# Mutating a minibinder against DNA polymerase III subunit chi

The target was DNA polymerase III subunit chi from Legionellales, possibly a single domain of it.

Target sequence: MSPIRVDFYLLASSLPESRWLVACRLIEKAYTKGHTIFVFCDNQQQAEYLDELLWTFKDDSFIPHNLQGEGPEPPPPVQIGYQKEPRGFTDILLNLSTNIPIFYTRFKRVIELVSNVEHEKEVSRLHYKKYRNKGCALHTHSIE

Starting binder sequence: SRREALFELLRFLKRERPDLYREIKILLIEFELKVDKTAERRRLRRWREQFAEAVERAEGPERRRILRRFGEALVEFLRELIRRAEEAAAAQ

In silico complex, binder last:
């Protein structure tokens, strides 16, 4: 059984909106490579903001996605949630939450974003230690 | 900008016409999954440009009327683009 891969992306900008735009870019990259993605947010307001941002992110191309609990069935390849384990998603988890969801173990790969703001990095350090202690394969990247 | 105008439409519809908001999201999924042609994507881009220009020129009650009109029109427009794509595929 292969260990879960966890990728940490170090953000270059400390601007709040840049983390959301980086999330959209990562979601797009994974989708265009044929992956399915579940995105886990802290709360409903964040999930709805990202949902709207993904619809408007590009002028003439869309990333097919929904919010968990919406139709259609079967779900599109990208789904955003903030509470429950998704059904039918086992490929990529993009964790935008301050918590690690307990259902992360069902995914082949987890993506974490690391803030450029020092005090916000503490959450990422805790997540890193937790994944390491669970035997995950950890990788770190810089993203501009 | 076109992104800001579309954000405003979606937020307006979510508040004022949640039925249209939900339907549009389903249609956008269908569009992206079924429509593979550059021509149909270009038509949608032109629709967004026309919408953004109309919204930017309007204020007050007129802006609300435009948002309502274009929200309703978007449903029919997406259905037509998907239908054209399905017919083109069937002709192959």
């Amino acid at each position: 059984m292969s260990p879960i891969r966890v990728d940490f992306y170090l953000l270059a900008s400390s601007l709040p909106e840049s983390r959301w735009l980086v999330a959209c870019r990562l979601i797009e990259k994974a989708y265009t490579k044929g992956h399915t993605i579940f995105v886990f947010c802290d709360n409903q307001q964040q999930a709805e903001y990202l949902d709207e941002l993904l619809w408007t992110f590009k002028d003439d191309s869309f990333i097919p996605h929904n919010l968990q609990g919406e139709g259609p069935e079967p779900p599109p390849p990208v789904q955003i949630g903030y509470q429950k384990e998704p059904r039918g998603f086992t490929d990529i988890l993009l964790n935008l939450s301050t918590n690690i969801p307990i259902f992360y173990t069902r995914f082949k790969r987890v993506i974490e974003l690391v803030s450029n703001v020092e005090h916000e990095k503490e959450v990422s350090r805790l997540h890193y230690k937790k994944y390491r202690n669970k035997g995950c394969a950890l990788h770190t990247h810089s993203i501009e | 900008s076109r992104r800001e105008a579309l954000f405003e439409l979606l937020r307006f519809l979510k508040r004022e016409r949640p039925d249209l908001y939900r339907e549009i999201k389903i249609l956008l999924i269908e569009f992206e999954l079924k429509v593979d042609k550059t021509a149909e994507r270009r038509r949608l881009r032109r629709w967004r440009e026309q919408f953004a220009e109309a919204v930017e020129r309007a204020e007050g009650p007129e802006r609300r009327r435009i948002l309502r009109r274009f929200g309703e029109a978007l449903v029919e427009f997406l259905r037509e683009l998907i239908r054209r794509a399905e017919e083109a595929a069937a002709a192959q």

All structures and effects described here came from computational prediction, and none was measured.

## Trial 1: R3E and L44I

The starting binder served as the first template, the best design so far against which a trial was compared. Its Arg3, in helix 1, rested against target Thr56, and its Leu44, in helix 3, against target Phe62. They became glutamate and isoleucine.

The pair was predicted to impair binding and was dropped. The mutant could not be placed on the target with confidence, so its contacts offered no explanation. A negative charge near the target's acidic Asp59 may have been unfavorable, but either mutation could have been responsible.

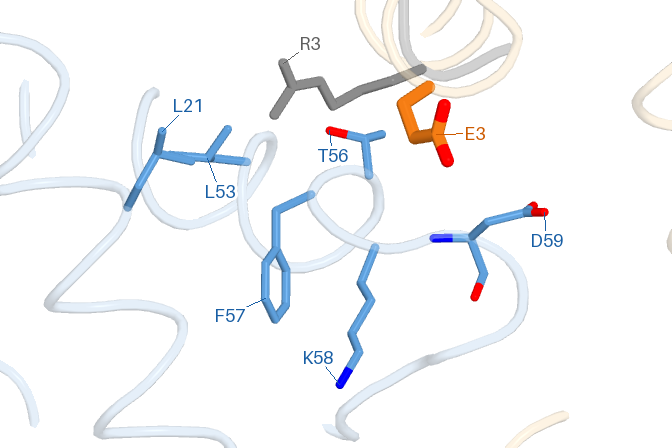
R3E is shown near target Leu21, Thr56 and Asp59, with the old side chain in gray, the new one in orange and target residues in blue. In every panel, a dashed line is a polar contact in that particular model; the discussion ignores those that don't recur across predictions.

## Trial 2: F7M and I29T

Binder Phe7, in helix 1, lay against target Glu52, Leu53 and Thr56. Ile29, in helix 2, touched target Trp55, His65, Pro72 and Pro76. Methionine and threonine replaced them.

Predicted binding improved, and this design became the template. Met7 kept contact with Glu52 and Thr56, while Thr29 stayed against both prolines and formed a hydrogen bond to the His65 backbone. Threonine is branched like isoleucine but carries a hydroxyl, which plausibly suited a site with an accessible backbone. Neither mutation was tested alone, so the credit could not be divided.

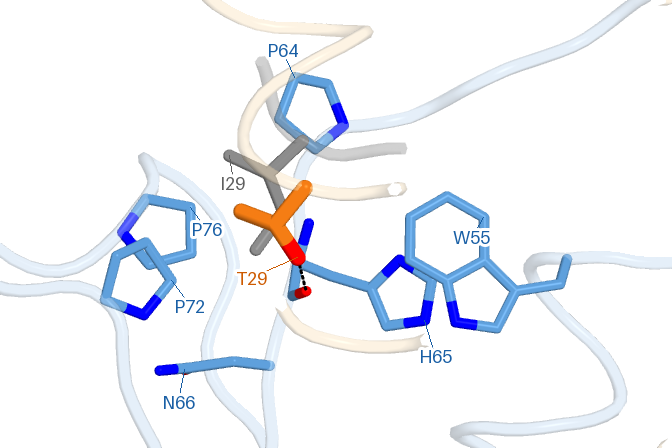
I29T is shown with target Trp55, His65, Pro72 and Pro76.

## Trial 3: E32L

Glu32, in binder helix 2, sat against target Phe62 and Pro64. It was changed to leucine.

The modelled interaction got stronger, and the mutation was kept. Leu32 retained both neighbors and also reached target Trp55 and Ile63. All of these offer nonpolar surface, so leucine probably covered the patch without the cost of stripping water from a carboxylate.

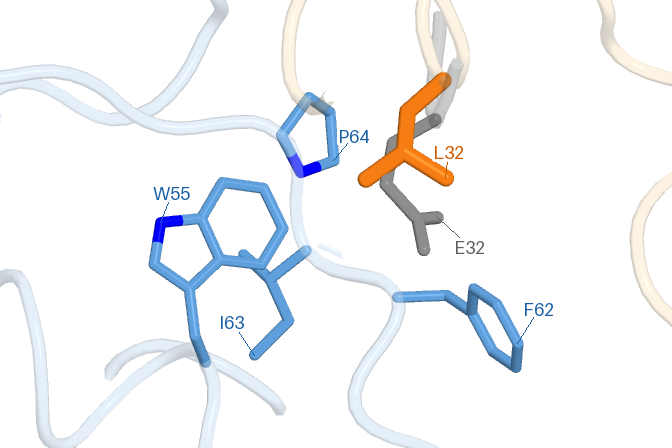
E32L is shown with target Trp55, Phe62, Ile63 and Pro64.

## Trial 4: R48K

Arg48, in binder helix 3, donated a hydrogen bond to the backbone of target Asp59. Lysine took its place.

The mutant was a better predicted binder and became the template. Lys48 made the same hydrogen bond, so the contacts did not explain the gain. Its slimmer tip may have fitted more easily beside the target loop.

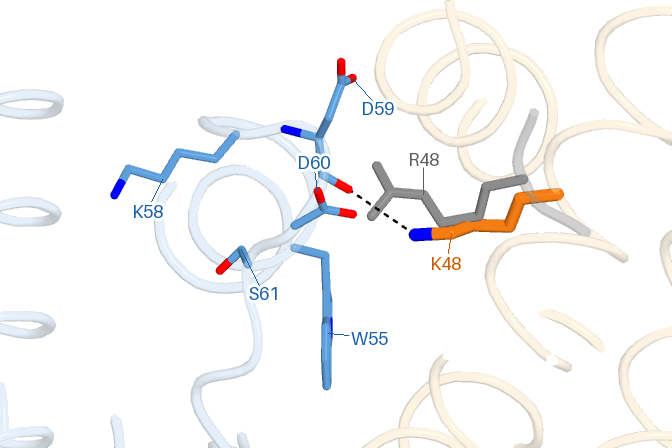
R48K is shown with target Trp55, Lys58, Asp59 and Asp60.

## Trial 5: R46E

Arg46, also in binder helix 3, had no stable contact with the target. Mutation to glutamate reversed its charge.

Predicted binding was essentially unchanged, and the template kept arginine. Glu46 found no partner either, although binder Ile26 lost touch with target Pro72. Charge seemed to matter little at this position outside the interface.

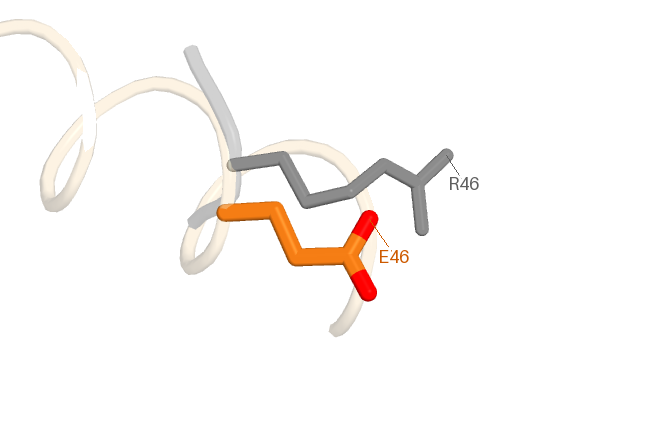
R46E is shown with no target residue near enough to draw.

## Trial 6: K14R

Lys14, in binder helix 1, formed salt bridges with target Glu48 and Glu52. It was exchanged for arginine.

This mutation was predicted to diminish binding and was discarded. Arg14 paired with Glu52 but no longer with Glu48. Positive charge alone was apparently insufficient: lysine's compact amino group may have sat between the glutamates more readily than arginine's broad, flat tip.

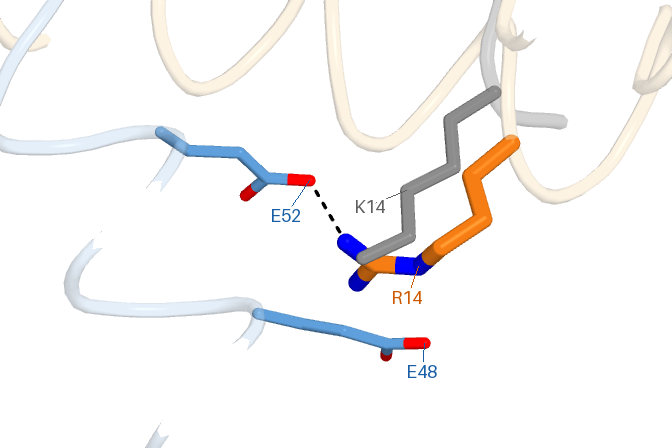
K14R is shown with target Glu48 and Glu52.

## Trial 7: K25R and L33D

In binder helix 2, Lys25 made salt bridges with target Asp51 and Glu70, while Leu33 nestled against target Pro64 and Pro76. They became arginine and aspartate.

The result was a far poorer predicted binder, and the template stayed as it was. The binder shifted on the target. Arg25 kept Glu70 and touched Leu67 but lost Asp51, and Asp33 only grazed Pro64. Both a lost salt bridge and a short, charged side chain facing proline rings were plausible causes, and this trial could not separate them.

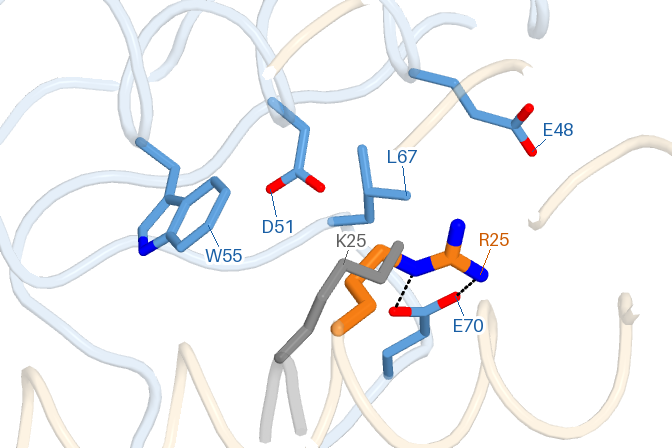
K25R is shown with target Asp51, Leu67 and Glu70.

## Trial 8: L33A

Binder Leu33, still lying against target Pro64 and Pro76, was shortened to alanine.

Predicted binding was greatly reduced, so leucine was retained. Ala33 scarcely reached Pro64 and lost Pro76. Because alanine adds no charge and favors helices, the likely cause was missing nonpolar bulk. This suggested that losing Leu33 could also have accounted for much of the previous result.

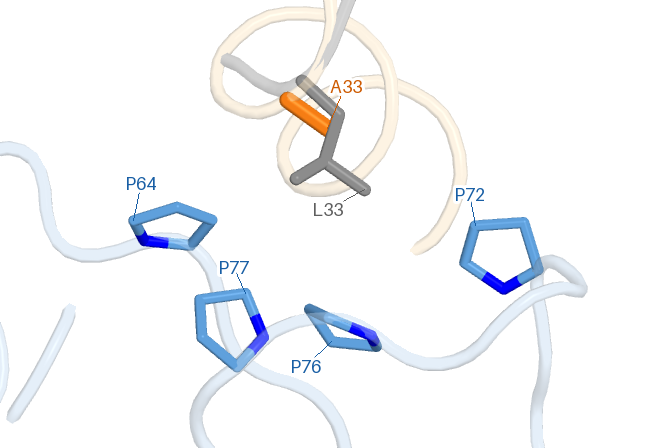
L33A is shown with target Pro64, Pro72, Pro76 and Pro77.

## Trial 9: K48H

Binder Lys48, hydrogen-bonded to the backbone of target Asp59, was replaced by histidine.

The modelled interaction stayed about as strong, and the mutation was not adopted. His48 made no lasting contact with the target. Elsewhere, binder Lys14 and Tyr21 let go of target Glu52, while Leu10 and Arg45 gained packing contacts. The hydrogen bond from position 48 therefore looked dispensable, or its loss was offset.

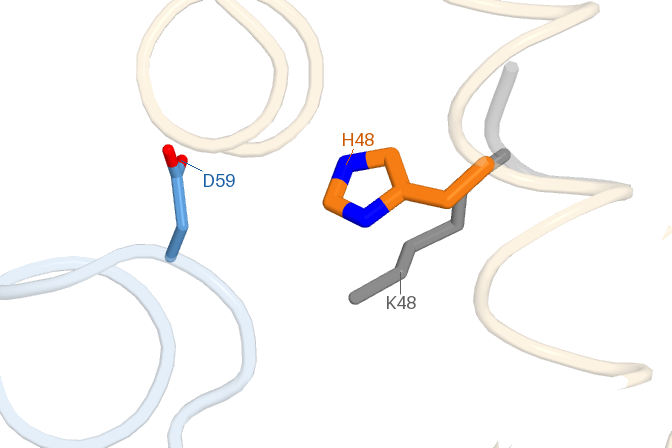
K48H is shown with target Asp59.

## Trial 10: R45V

Arg45, in binder helix 3, formed a salt bridge with target Asp60. It was mutated to valine.

This change was predicted to boost binding and entered the template. Val45 only brushed target Asp59, Asp60 and Phe62, so its contacts gave no clear reason. An exposed salt bridge can be worth little, and a smaller residue may have eased the helix's approach to the loop. Binder Arg2, Arg3 and Met7 also changed partners, but the same rearrangement had accompanied the losses in trials 6 to 8.

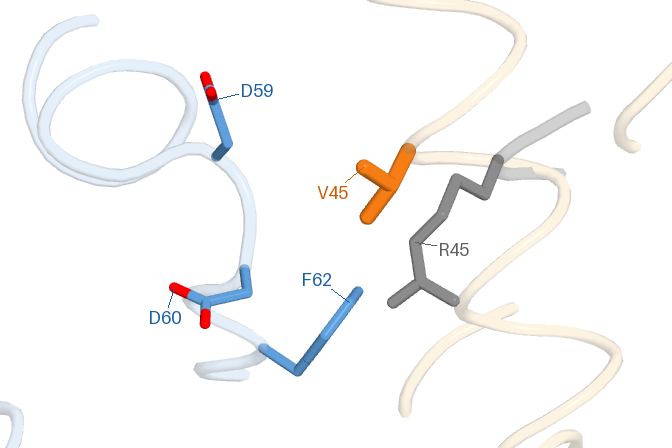
R45V is shown with target Asp59, Asp60 and Phe62.

## Trial 11: R2I and I26S

Arg2, at the start of binder helix 1, leaned on target Asp59 and formed a salt bridge with it. Ile26, in helix 2, touched target Pro72. They became isoleucine and serine.

Predicted binding showed no clear change, and neither mutation was carried forward. Ile2 still lay against Asp59, without the charge pairing. Ser26 lost Pro72, as did binder Thr29 and Glu30. These contacts were probably of minor value, although opposing effects of the two mutations could have cancelled.

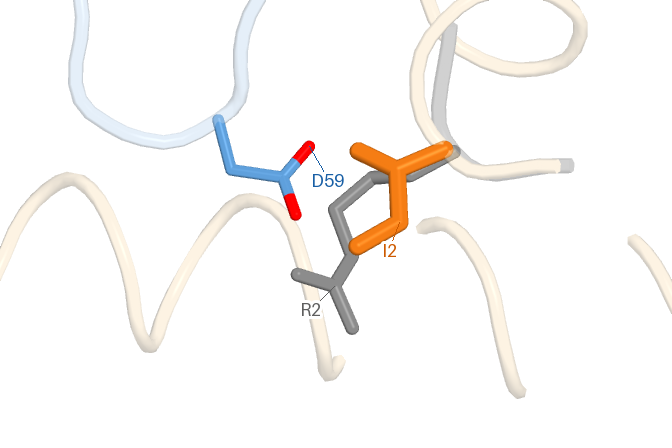
R2I is shown with target Asp59.

## Trial 12: K14E and E30D

Binder Lys14, which bridged target Glu48 and Glu52, became glutamate. Glu30, which touched target Pro72 from binder helix 2, became aspartate.

The modelled interaction got much weaker, and the pair was rejected. Glu14 put a negative charge close to both target glutamates, and the shorter Asp30 no longer held Pro72. Repulsion at position 14 was the likelier cause, since Glu30 had lost its contact in the previous trial with little apparent effect, but neither mutation was isolated.

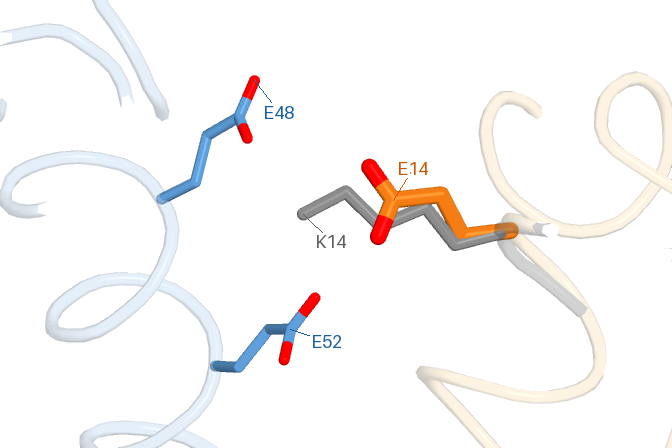
K14E is shown with target Glu48 and Glu52.

## Trial 13: L32W

Binder Leu32 covered target Trp55, Phe62, Ile63 and Pro64. It was enlarged to tryptophan.

Predicted binding was sharply reduced, and the template kept leucine. Trp32 touched Phe62 and Pro64 and hydrogen-bonded to the Phe62 backbone, but it lost Trp55 and Ile63, the neighbors that glutamate had also missed. The rigid ring was probably too large to settle into the patch as leucine did.

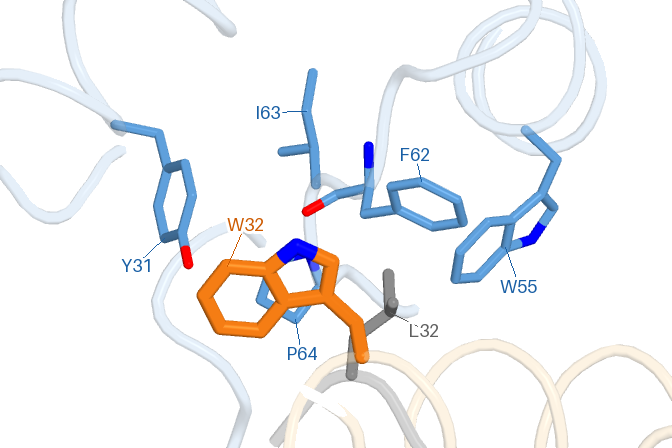
L32W is shown with target Trp55, Phe62, Ile63 and Pro64.

## Trial 14: L28E

Leu28, in binder helix 2, rested on target Trp55. Glutamate was substituted.

The mutant was a poorer predicted binder and was set aside. Glu28 still touched Trp55, while binder Lys48 lost its hydrogen bond to target Asp59. A carboxylate was probably a less suitable partner for the aromatic ring than leucine, even though the contact survived.

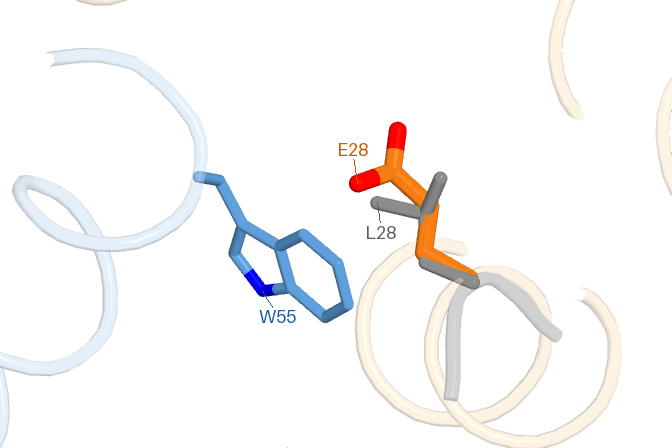
L28E is shown with target Trp55.

## Trial 15: L78F

Leu78, in binder helix 4, made no consistent contact with the target. It became phenylalanine.

The mutation was predicted to improve binding and joined the template. Phe78 also stayed clear of the target, but other contacts moved. Binder Leu10 gained target Trp55, Arg3 gained Leu21 and Val45 gained Asp59, whereas Leu32 lost Trp55 and Ile63, and Glu30 lost Pro72. This mixed pattern did not explain the gain, which may have come from altered packing between the binder's helices.

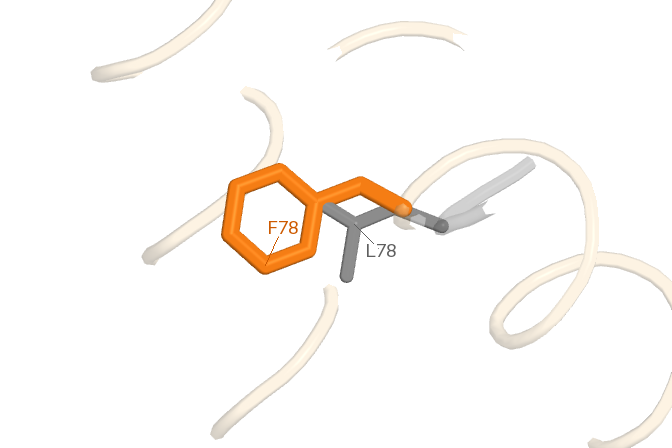
L78F is shown with no target residue within drawing range.

## Trial 16: L10N and L20V

Leu10, in binder helix 1, lay against target Glu52 and Trp55, while Leu20, in helix 2, had no stable target contact. They became asparagine and valine.

Predicted binding improved, making this the new template. Asn10 touched only Glu52, Val20 remained off the interface, and binder Thr29 lost target Pro72. No new contact accounted for the result. A polar amide may have suited the neighborhood of Glu52, but an indirect effect of Val20 was also possible.

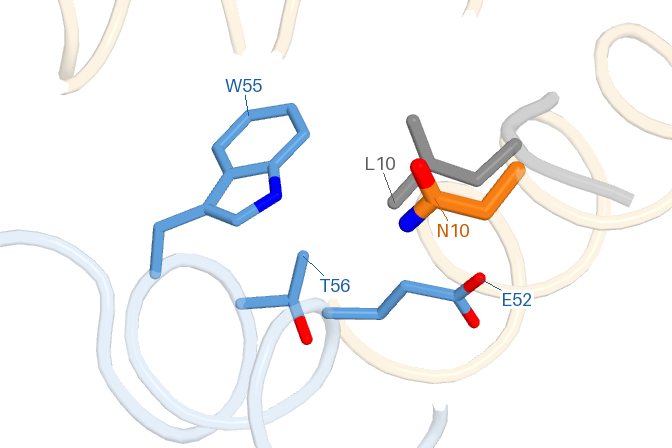
L10N is shown with target Glu52, Trp55 and Thr56.

## The resulting design

The template from trial 16 was the best design overall. It carried F7M, L10N, L20V, I29T, E32L, R45V, R48K and L78F, had a confidently modelled interface, and was a far better predicted binder than the starting design.

Final binder sequence: SRREALMELNRFLKRERPDVYREIKILLTEFLLKVDKTAERRRLVRWKEQFAEAVERAEGPERRRILRRFGEALVEFFRELIRRAEEAAAAQ

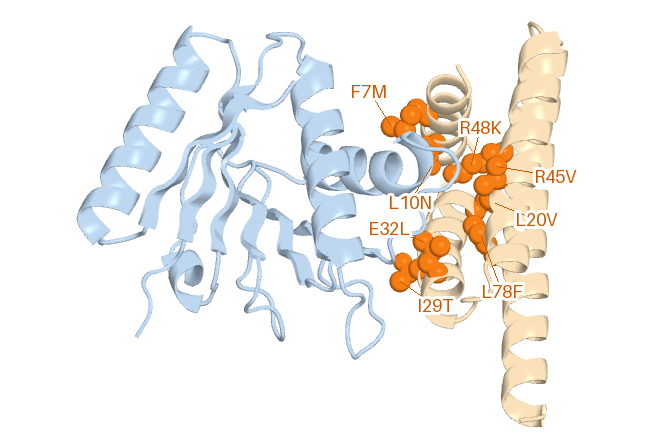
The final complex is shown with the target in pale blue, the binder in pale orange and side chains differing from the start as orange spheres.

## What the predictions favor against this target

The predictions favored medium-sized nonpolar side chains along binder helix 2: Leu28 on target Trp55, Leu32 on Phe62 and Pro64, and Leu33 on Pro64 and Pro76. Glutamate at 28 or 32, tryptophan at 32 and alanine at 33 all gave weaker predicted binding than leucine.

Beside this patch, the target's acidic residues were best met by lysines, with binder Lys14 pairing with Glu48 and Glu52, and Lys25 with Asp51 and Glu70. The evidence was firmer at 14, where even arginine alone reduced predicted binding. Met7 against the target helix and Thr29 at the His65 backbone were favored as a pair, as were Asn10 and Val20.

Near the target's Asp59 and Asp60 loop, the models preferred valine at binder position 45 and lysine at 48 over arginine, and away from the interface they preferred phenylalanine at 78. Overall, they favored keeping the leucines matched to their patch and the lysines paired, while avoiding negative charge opposite the target's glutamates or its nonpolar surface.